Biochemist: The target is the flagellar assembly factor FliW from Nautilia: MKFKVKKPIPGFENVEEVELSKVDDTIAVLKDGEGRVLFSLINPFALREYSFDVPSDVKALLNINENSKIEVYNNIVMKEPVTESIVNFKAPFLFNLDNQTCAQVILENETFEKMGEFLN

The starting nanobody, numbered sequentially along its chain, is: DVQLVESGGGLVQPGGSLRLSCAASGDISNILTTGWYRQAPGKQRELVATINMLGYTDYADSVKGRFTISRDNAKNTVYLQMNSLRPEDTAVYYCNAAKLRDPRHLYEYWGQGTLVTVSS

Predicted structure:
Amino acid sequence: MKFKVKKPIPGFENVEEVELSKVDDTIAVLKDGEGRVLFSLINPFALREYSFDVPSDVKALLNINENSKIEVYNNIVMKEPVTESIVNFKAPFLFNLDNQTCAQVILENETFEKMGEFLN
Amino acid sequence: DVQLVESGGGLVQPGGSLRLSCAASGDISNILTTGWYRQAPGKQRELVATINMLGYTDYADSVKGRFTISRDNAKNTVYLQMNSLRPEDTAVYYCNAAKLRDPRHLYEYWGQGTLVTVSS
Repeated sequence: MKFKVKKPIPGFENVEEVELSKVDDTIAVLKDGEGRVLFSLINPFALREYSFDVPSDVKALLNINENSKIEVYNNIVMKEPVTESIVNFKAPFLFNLDNQTCAQVILENETFEKMGEFLN
Repeated sequence: DVQLVESGGGLVQPGGSLRLSCAASGDISNILTTGWYRQAPGKQRELVATINMLGYTDYADSVKGRFTISRDNAKNTVYLQMNSLRPEDTAVYYCNAAKLRDPRHLYEYWGQGTLVTVSS
């Protein structure tokens, strides 16, 4: 599914449209308009309790209301072994499925965590 | 750069069991998911089961409770245990892997398939 980027993504500020390509219910990739993978993504709610208030500027940019269908994915930096991979809980991507818009938010009280903390 | 070799297919009676194996070789780093697809004559290829790098599994509704996917990391092998087989399970079963090569590109790799026939 394709989404319009409503807030410049750091390091990819010229990318205005992305494709969210789900590999399964937990893993996805974010591609640019040429099919290049910008990020490996993970569903953070599959890993631990995770909640945040959406900043008001992002709510406006994505037209978020109480009835919006929002999906959240976070960057994972793949490493070997997989237990050393790093999950970025500080900067989730929000995808509004109703209008096909997205943005990345920055959370002041979140951090990076190793994947090994979540593997059974 | 990844080679997938399926084995374990054959002829089995309804209610019987088979265990399929998918051995991976070559550069197996950064495989995000491995899974099984099947294609019956005249039908589209359909997803059967996946296991991701986190060990989370997912199943098609038609096989839930009957099939189990598992992984042996020491042997780089993914298994599909198929129990309570039905004639509708007759298909060529393909192993698939989604791998992130050069962190900007996602590739899919396919085995050549193994035939499962469920017939009395």

Structural biologist: All structures and outcomes here are computed predictions, not measurements.

Biochemist: Does predicted binding rise with Arg104 to Met, in the binder's CDR3? The starting design has no reliable pose, so its contacts are unknown.

Structural biologist: No, it falls. The mutant has no reliable pose either, so I can't say why.

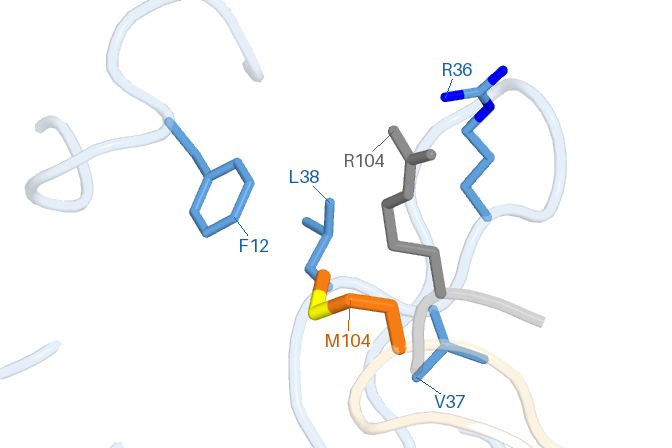
Arg104 to Met near target Arg36 and Val37, with the old side chain gray, the new orange and target residues blue. In every panel, a dashed line is a polar contact in that particular model; some don't hold up in repeat predictions, and the text doesn't count them.

Biochemist: Does Leu106 to Val, in the same unplaced loop, at least match the parent sequence?

Structural biologist: No, it is predicted to fall short, again with no dependable pose to explain it.

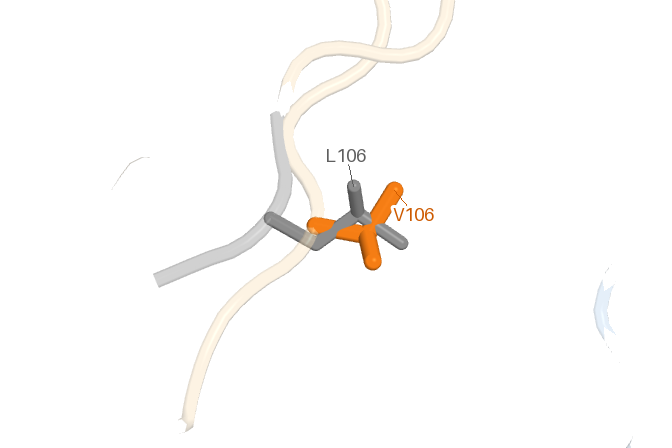
Leu106 to Val, with the old binder overlaid on the new pose and no target residue close enough to draw.

Biochemist: Is modelled binding worse or better with Tyr56 to Trp in CDR2 plus Leu100 to Phe in CDR3? Neither has known contacts.

Structural biologist: Worse. The pose stays uncertain, and I can't separate the two enlargements.

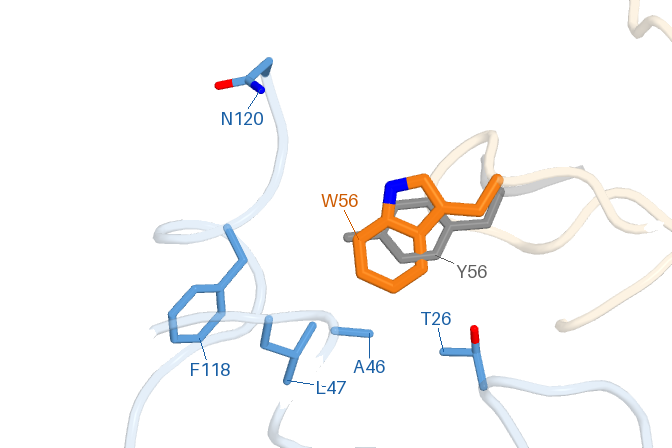
Tyr56 to Trp near target Thr26, Ala46, Leu47, Phe118 and Asn120.

Biochemist: Suppose we introduce Thr33 to Ala in CDR1 and Asp58 to Glu in CDR2, both without known partners. What happens?

Structural biologist: Predicted binding improves, and this becomes the parent sequence. A credible pose appears, with Ala33 grazing target Val23 and Glu58 against target Asp25. Those two acids should repel, so the contacts don't readily explain the gain.

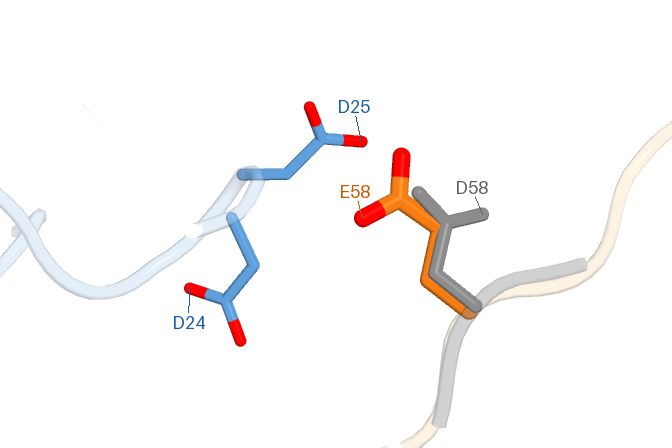
Asp58 to Glu beside target Asp24 and Asp25.

Biochemist: Does predicted binding rise with Asn30 to Phe? That CDR1 asparagine has no consistent target contact.

Structural biologist: Yes, and we keep it. Phe30 lies against the target's Met78, Lys79 and Glu80, and its backbone hydrogen-bonds to Glu80. Covering that loop with a ring probably outweighs the contacts lost by Leu54 with target Ile27 and Leu100 with target Val37.

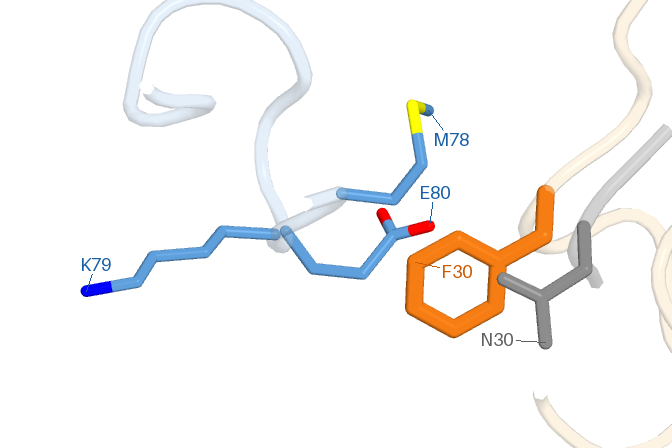
Asn30 to Phe beside target Met78, Lys79 and Glu80.

Biochemist: CDR3's Pro103 only brushes target Val37. Does Pro103 to Leu hold up against the parent sequence?

Structural biologist: It far surpasses it in the prediction and is carried forward. Leu103 merely grazes target Val37 and Met78, but in CDR2, Leu54 gains a backbone hydrogen bond with target Asn120, while Tyr56 meets Asn120 and bonds to the backbone of target Phe118. Removing proline's constraint may let the whole binder settle differently.

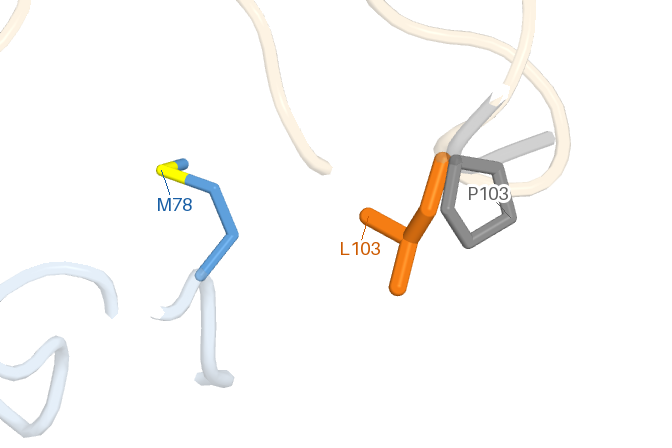
Pro103 to Leu near target Met78.

Biochemist: Is modelled binding worse or better with Leu54 to His plus Gly55 to Leu? Besides its backbone bond, Leu54 rests on target Met115, Phe118 and Leu119, while Gly55 skims Asn120.

Structural biologist: Far worse, with no reliable pose left. Histidine may be too polar for that greasy patch, or leucine too bulky at 55.

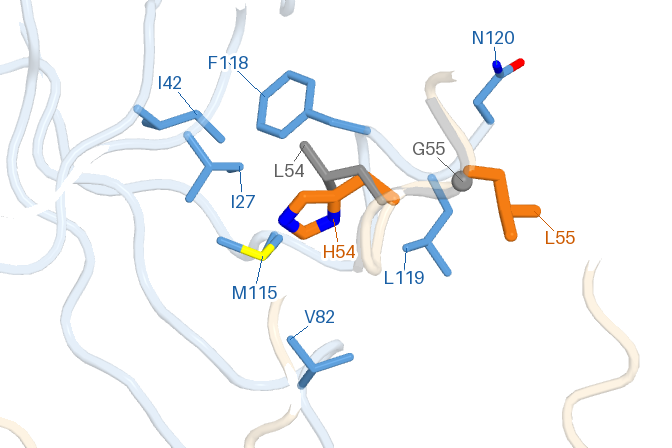
Leu54 to His and Gly55 to Leu, overlaid on the earlier pose near target Met115, Phe118, Leu119 and Asn120.

Biochemist: Suppose the same two residues change as Leu54 to Tyr and Gly55 to Leu?

Structural biologist: Binding would probably weaken greatly, and the pose again becomes uncertain. Both mutants share Leu55, so I can't blame the rings at 54 alone.

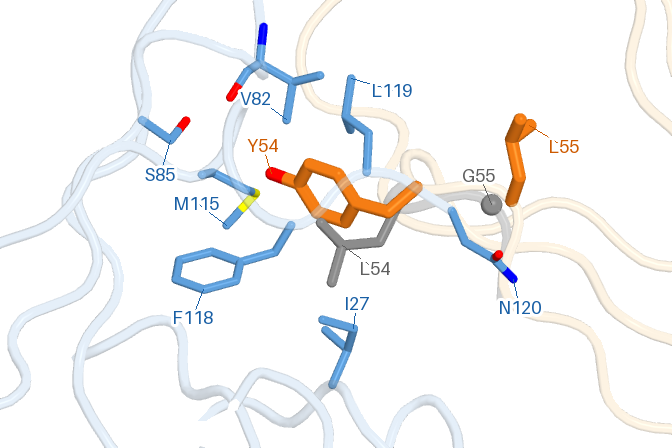
Leu54 to Tyr and Gly55 to Leu, overlaid on the earlier pose near target Met115, Phe118, Leu119 and Asn120.

Biochemist: Does predicted binding rise with Leu54 to Glu plus Arg104 to Gly? Arg104 pairs backbones with target Val37 and sits near the like-charged Arg36.

Structural biologist: No, it falls steeply, leaving no trustworthy pose. Burying a charge in leucine's hydrophobic site should be costly, though glycine could also loosen CDR3.

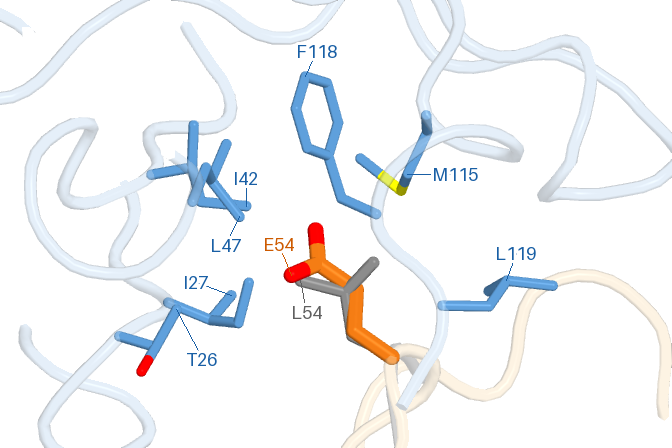
Leu54 to Glu, overlaid on the earlier pose near target Ile27, Met115, Phe118 and Leu119.

Biochemist: Does Arg104 to Phe with His105 to Met at least match the parent sequence? His105 leans on target Arg36.

Structural biologist: No, it is predicted to fall short. Both new side chains touch Arg36, the backbone bond to Val37 survives and the charge repulsion is gone, so the contacts leave this loss unexplained.

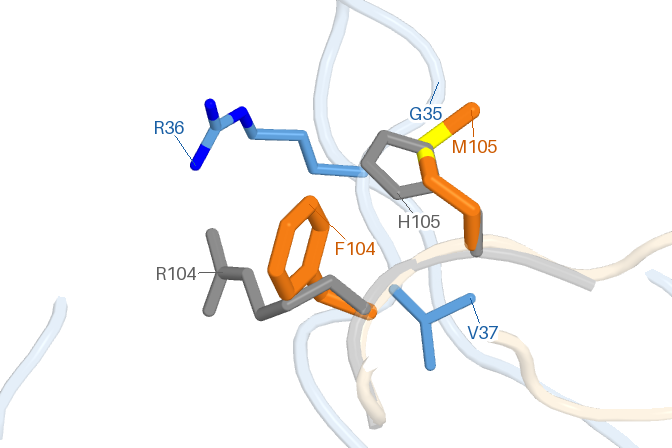
Arg104 to Phe and His105 to Met beside target Gly35, Arg36 and Val37.

Biochemist: Is modelled binding worse or better with Asn52 to Gln? This CDR2 residue hydrogen-bonds to target Asp24 and also touches Ile27.

Structural biologist: Far worse, and the pose is no longer dependable. The amide is the same, so one extra methylene probably misplaces it or crowds a snug site.

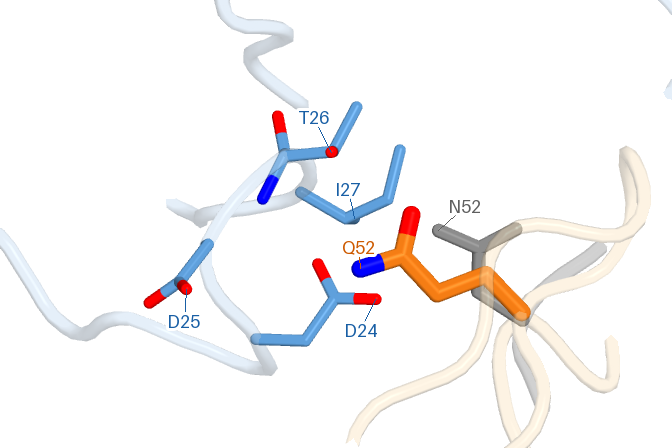
Asn52 to Gln, overlaid on the earlier pose near target Asp24 and Ile27.

Biochemist: Suppose we combine Phe30 to Met with Leu100 to Ile? Phe30 covers the target's Met78 to Glu80, and Leu100 now contacts Val37.

Structural biologist: Binding would probably weaken sharply, with no convincing pose. Both remain hydrophobic, so shape likely matters, whether the lost ring or the shifted branch.

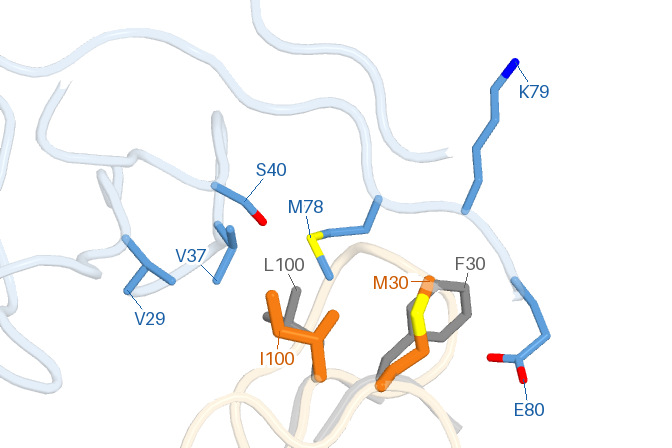
Phe30 to Met and Leu100 to Ile near target Val37, Met78, Lys79 and Glu80.

Biochemist: Does predicted binding rise with Gly55 to Ala, where glycine just skims target Asn120?

Structural biologist: No, it stays about flat, so glycine remains. Ala55's backbone bonds to Asn120 and Leu106 meets target Val29, without clear benefit. A methyl seems to fit here.

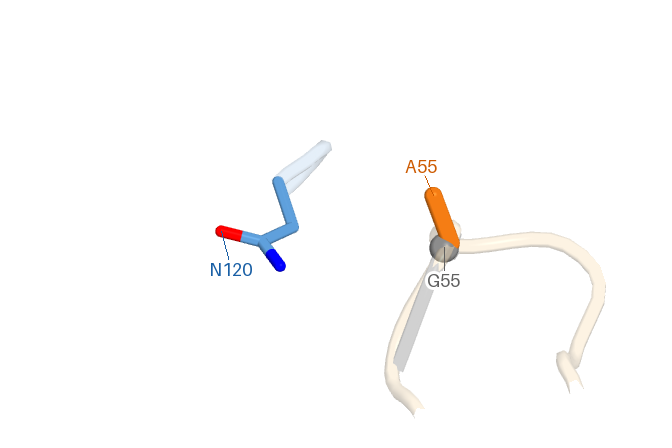
Gly55 to Ala beside target Asn120.

Biochemist: Does Arg104 to Glu, reversing the charge beside target Arg36, at least match the parent sequence?

Structural biologist: Yes, it roughly matches it in the prediction, but isn't adopted. Glu104 lies against Arg36 and keeps the backbone bond to Val37. Charge apparently matters little here.

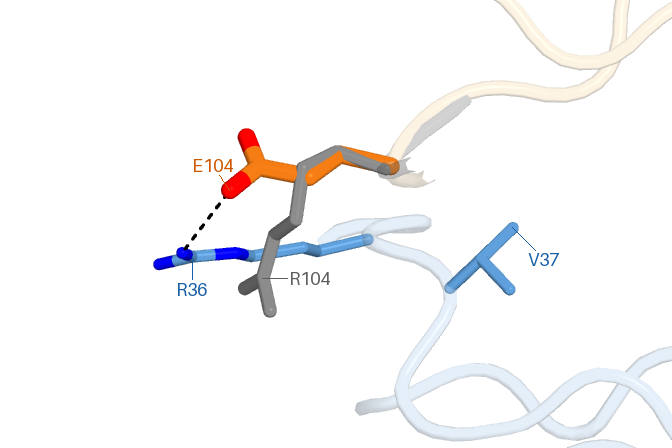
Arg104 to Glu beside target Arg36 and Val37.

Biochemist: Is modelled binding worse or better with Ala98 to Ser? This CDR3 alanine lightly touches target Val23.

Structural biologist: Neither, so alanine stays. Serine makes the same faint contact, and its hydroxyl seems to find no target partner.

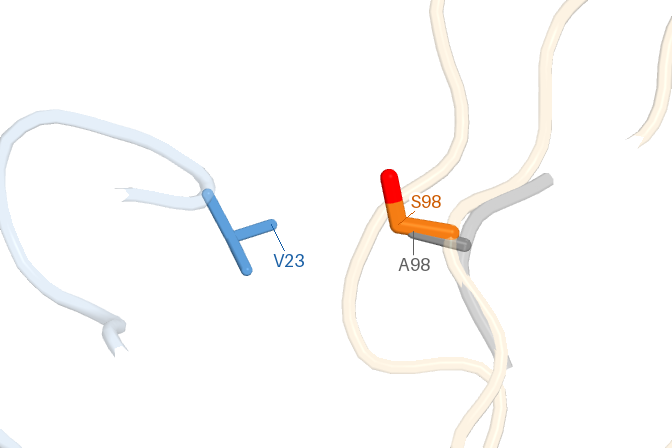
Ala98 to Ser near target Val23.

Biochemist: Suppose we introduce His105 to Tyr and Glu108 to Asp in CDR3? His105 rests on target Arg36, and Glu108 has no regular contact.

Structural biologist: Binding would likely improve, and both enter the parent sequence. Tyr105 spans target Gly35 and Arg36, Leu106 reaches target Val29, and Asp108 stays clear. The broader ring contact is a plausible cause, but neither substitution is tested alone.

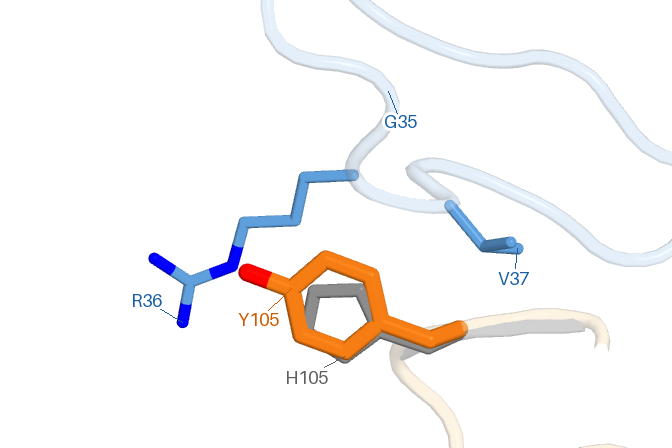
His105 to Tyr beside target Gly35, Arg36 and Val37.

Biochemist: Does predicted binding rise with Tyr56 to Lys plus Arg104 to Thr? Tyr56 contacts target Thr26, Ala46, Leu47 and Asn120 and bonds to Phe118's backbone, while Arg104 still pairs with Val37.

Structural biologist: No, it falls. Thr104 keeps that pairing, but Lys56 only grazes target Asp25 and Thr26. CDR1 gains contacts, yet Leu54 and Gly55 lose their bonds to Asn120, suggesting the tyrosine helps seat CDR2.

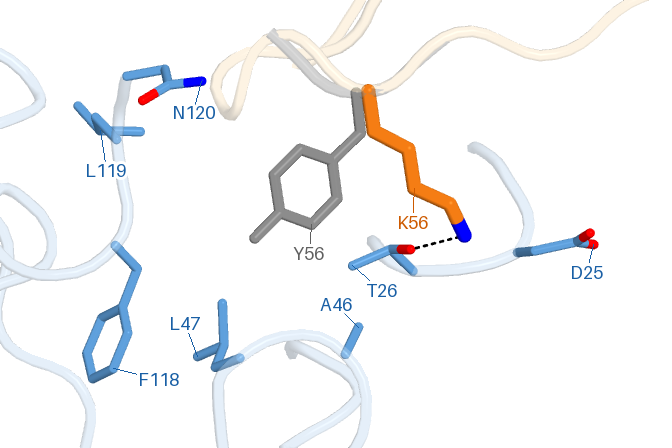
Tyr56 to Lys near target Asp25, Thr26, Ala46, Leu47, Phe118 and Asn120.

Biochemist: Does Leu54 to Ala with Arg104 to Lys hold up? Leu54 currently sits on target Met115 and Phe118 and bonds to Asn120, and Arg104 is beside Arg36.

Structural biologist: No, it is predicted to fall far short. Lys104 behaves much like arginine, whereas Ala54 scarcely reaches target Ile42, Met115 and Leu119. Both it and Gly55 lack bonds to Asn120, and Leu32 and Met53 lose packing. I suspect alanine underfills the site.

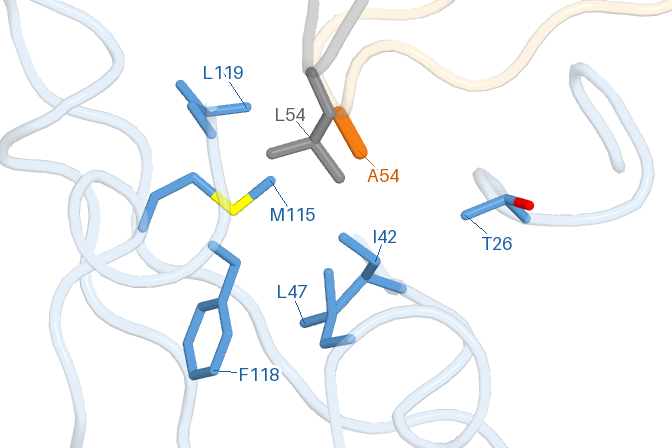
Leu54 to Ala near target Ile42, Met115, Phe118 and Leu119.

Biochemist: Is modelled binding worse or better with Leu54 to Pro, at that same site, plus Tyr105 to Trp, over target Gly35 and Arg36?

Structural biologist: Far worse. Trp105 retains both contacts. Pro54 touches target Ile27 and Met115 and keeps its bond to Asn120, but misses Phe118. Despite gains at Leu32 and Tyr56, Gly55 loses its bond and Met53 leaves Ile27. Proline may distort CDR2, though tryptophan could contribute.

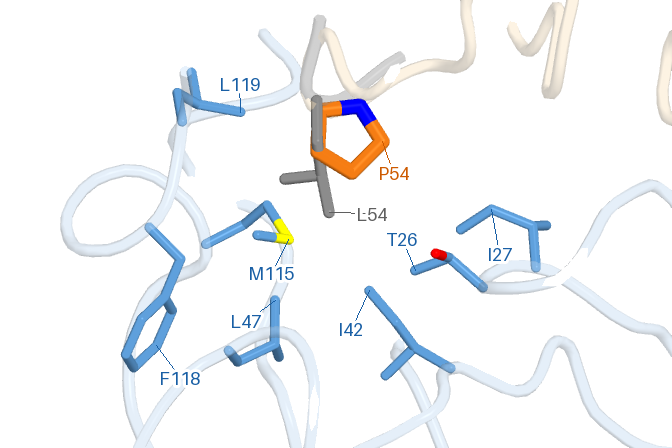
Leu54 to Pro near target Ile27, Met115 and Phe118.

Biochemist: Which design comes out best?

Structural biologist: The one carrying Asn30 to Phe, Thr33 to Ala, Asp58 to Glu, Pro103 to Leu, His105 to Tyr and Glu108 to Asp. It has a confident interface and is predicted to bind far better than the start: DVQLVESGGGLVQPGGSLRLSCAASGDISFILATGWYRQAPGKQRELVATINMLGYTEYADSVKGRFTISRDNAKNTVYLQMNSLRPEDTAVYYCNAAKLRDLRYLYDYWGQGTLVTVSS

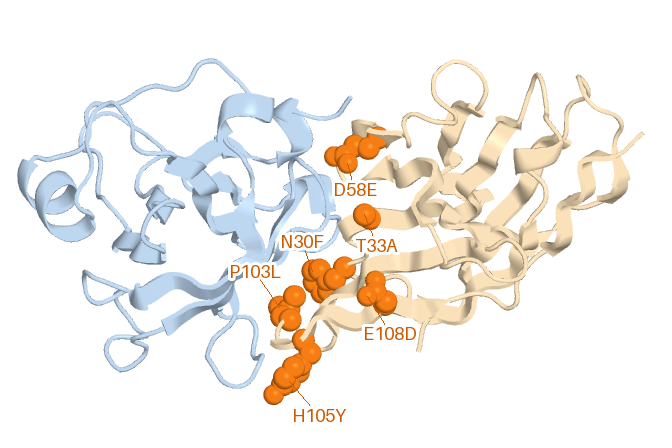
The final complex, with target pale blue, binder pale orange and side chains that differ from the start as orange spheres.

Biochemist: What does FliW want from a binder?

Structural biologist: The predictions favor hydrophobic coverage secured by backbone hydrogen bonds. CDR2 is central: a short amide at 52 for target Asp24, Met53 and Leu54 on the patch around target Met115, a small residue at 55 beside Asn120, and tyrosine at 56 against Ala46 and Leu47.

In CDR1, they favor Phe30 on the target's Met78 to Glu80 loop, with Leu32 over Val23 and Ile27. In CDR3, they favor leucine over proline at 103, and probably Tyr105 on target Gly35 and Arg36, with Leu100 and Leu106 covering Val37 and Val29. Position 104 bonds through its backbone and accepts either charge.

They argue against lengthening Asn52, putting bulk at 55, or replacing Phe30, Leu54 or Tyr56, though all but the first warning rest on paired substitutions.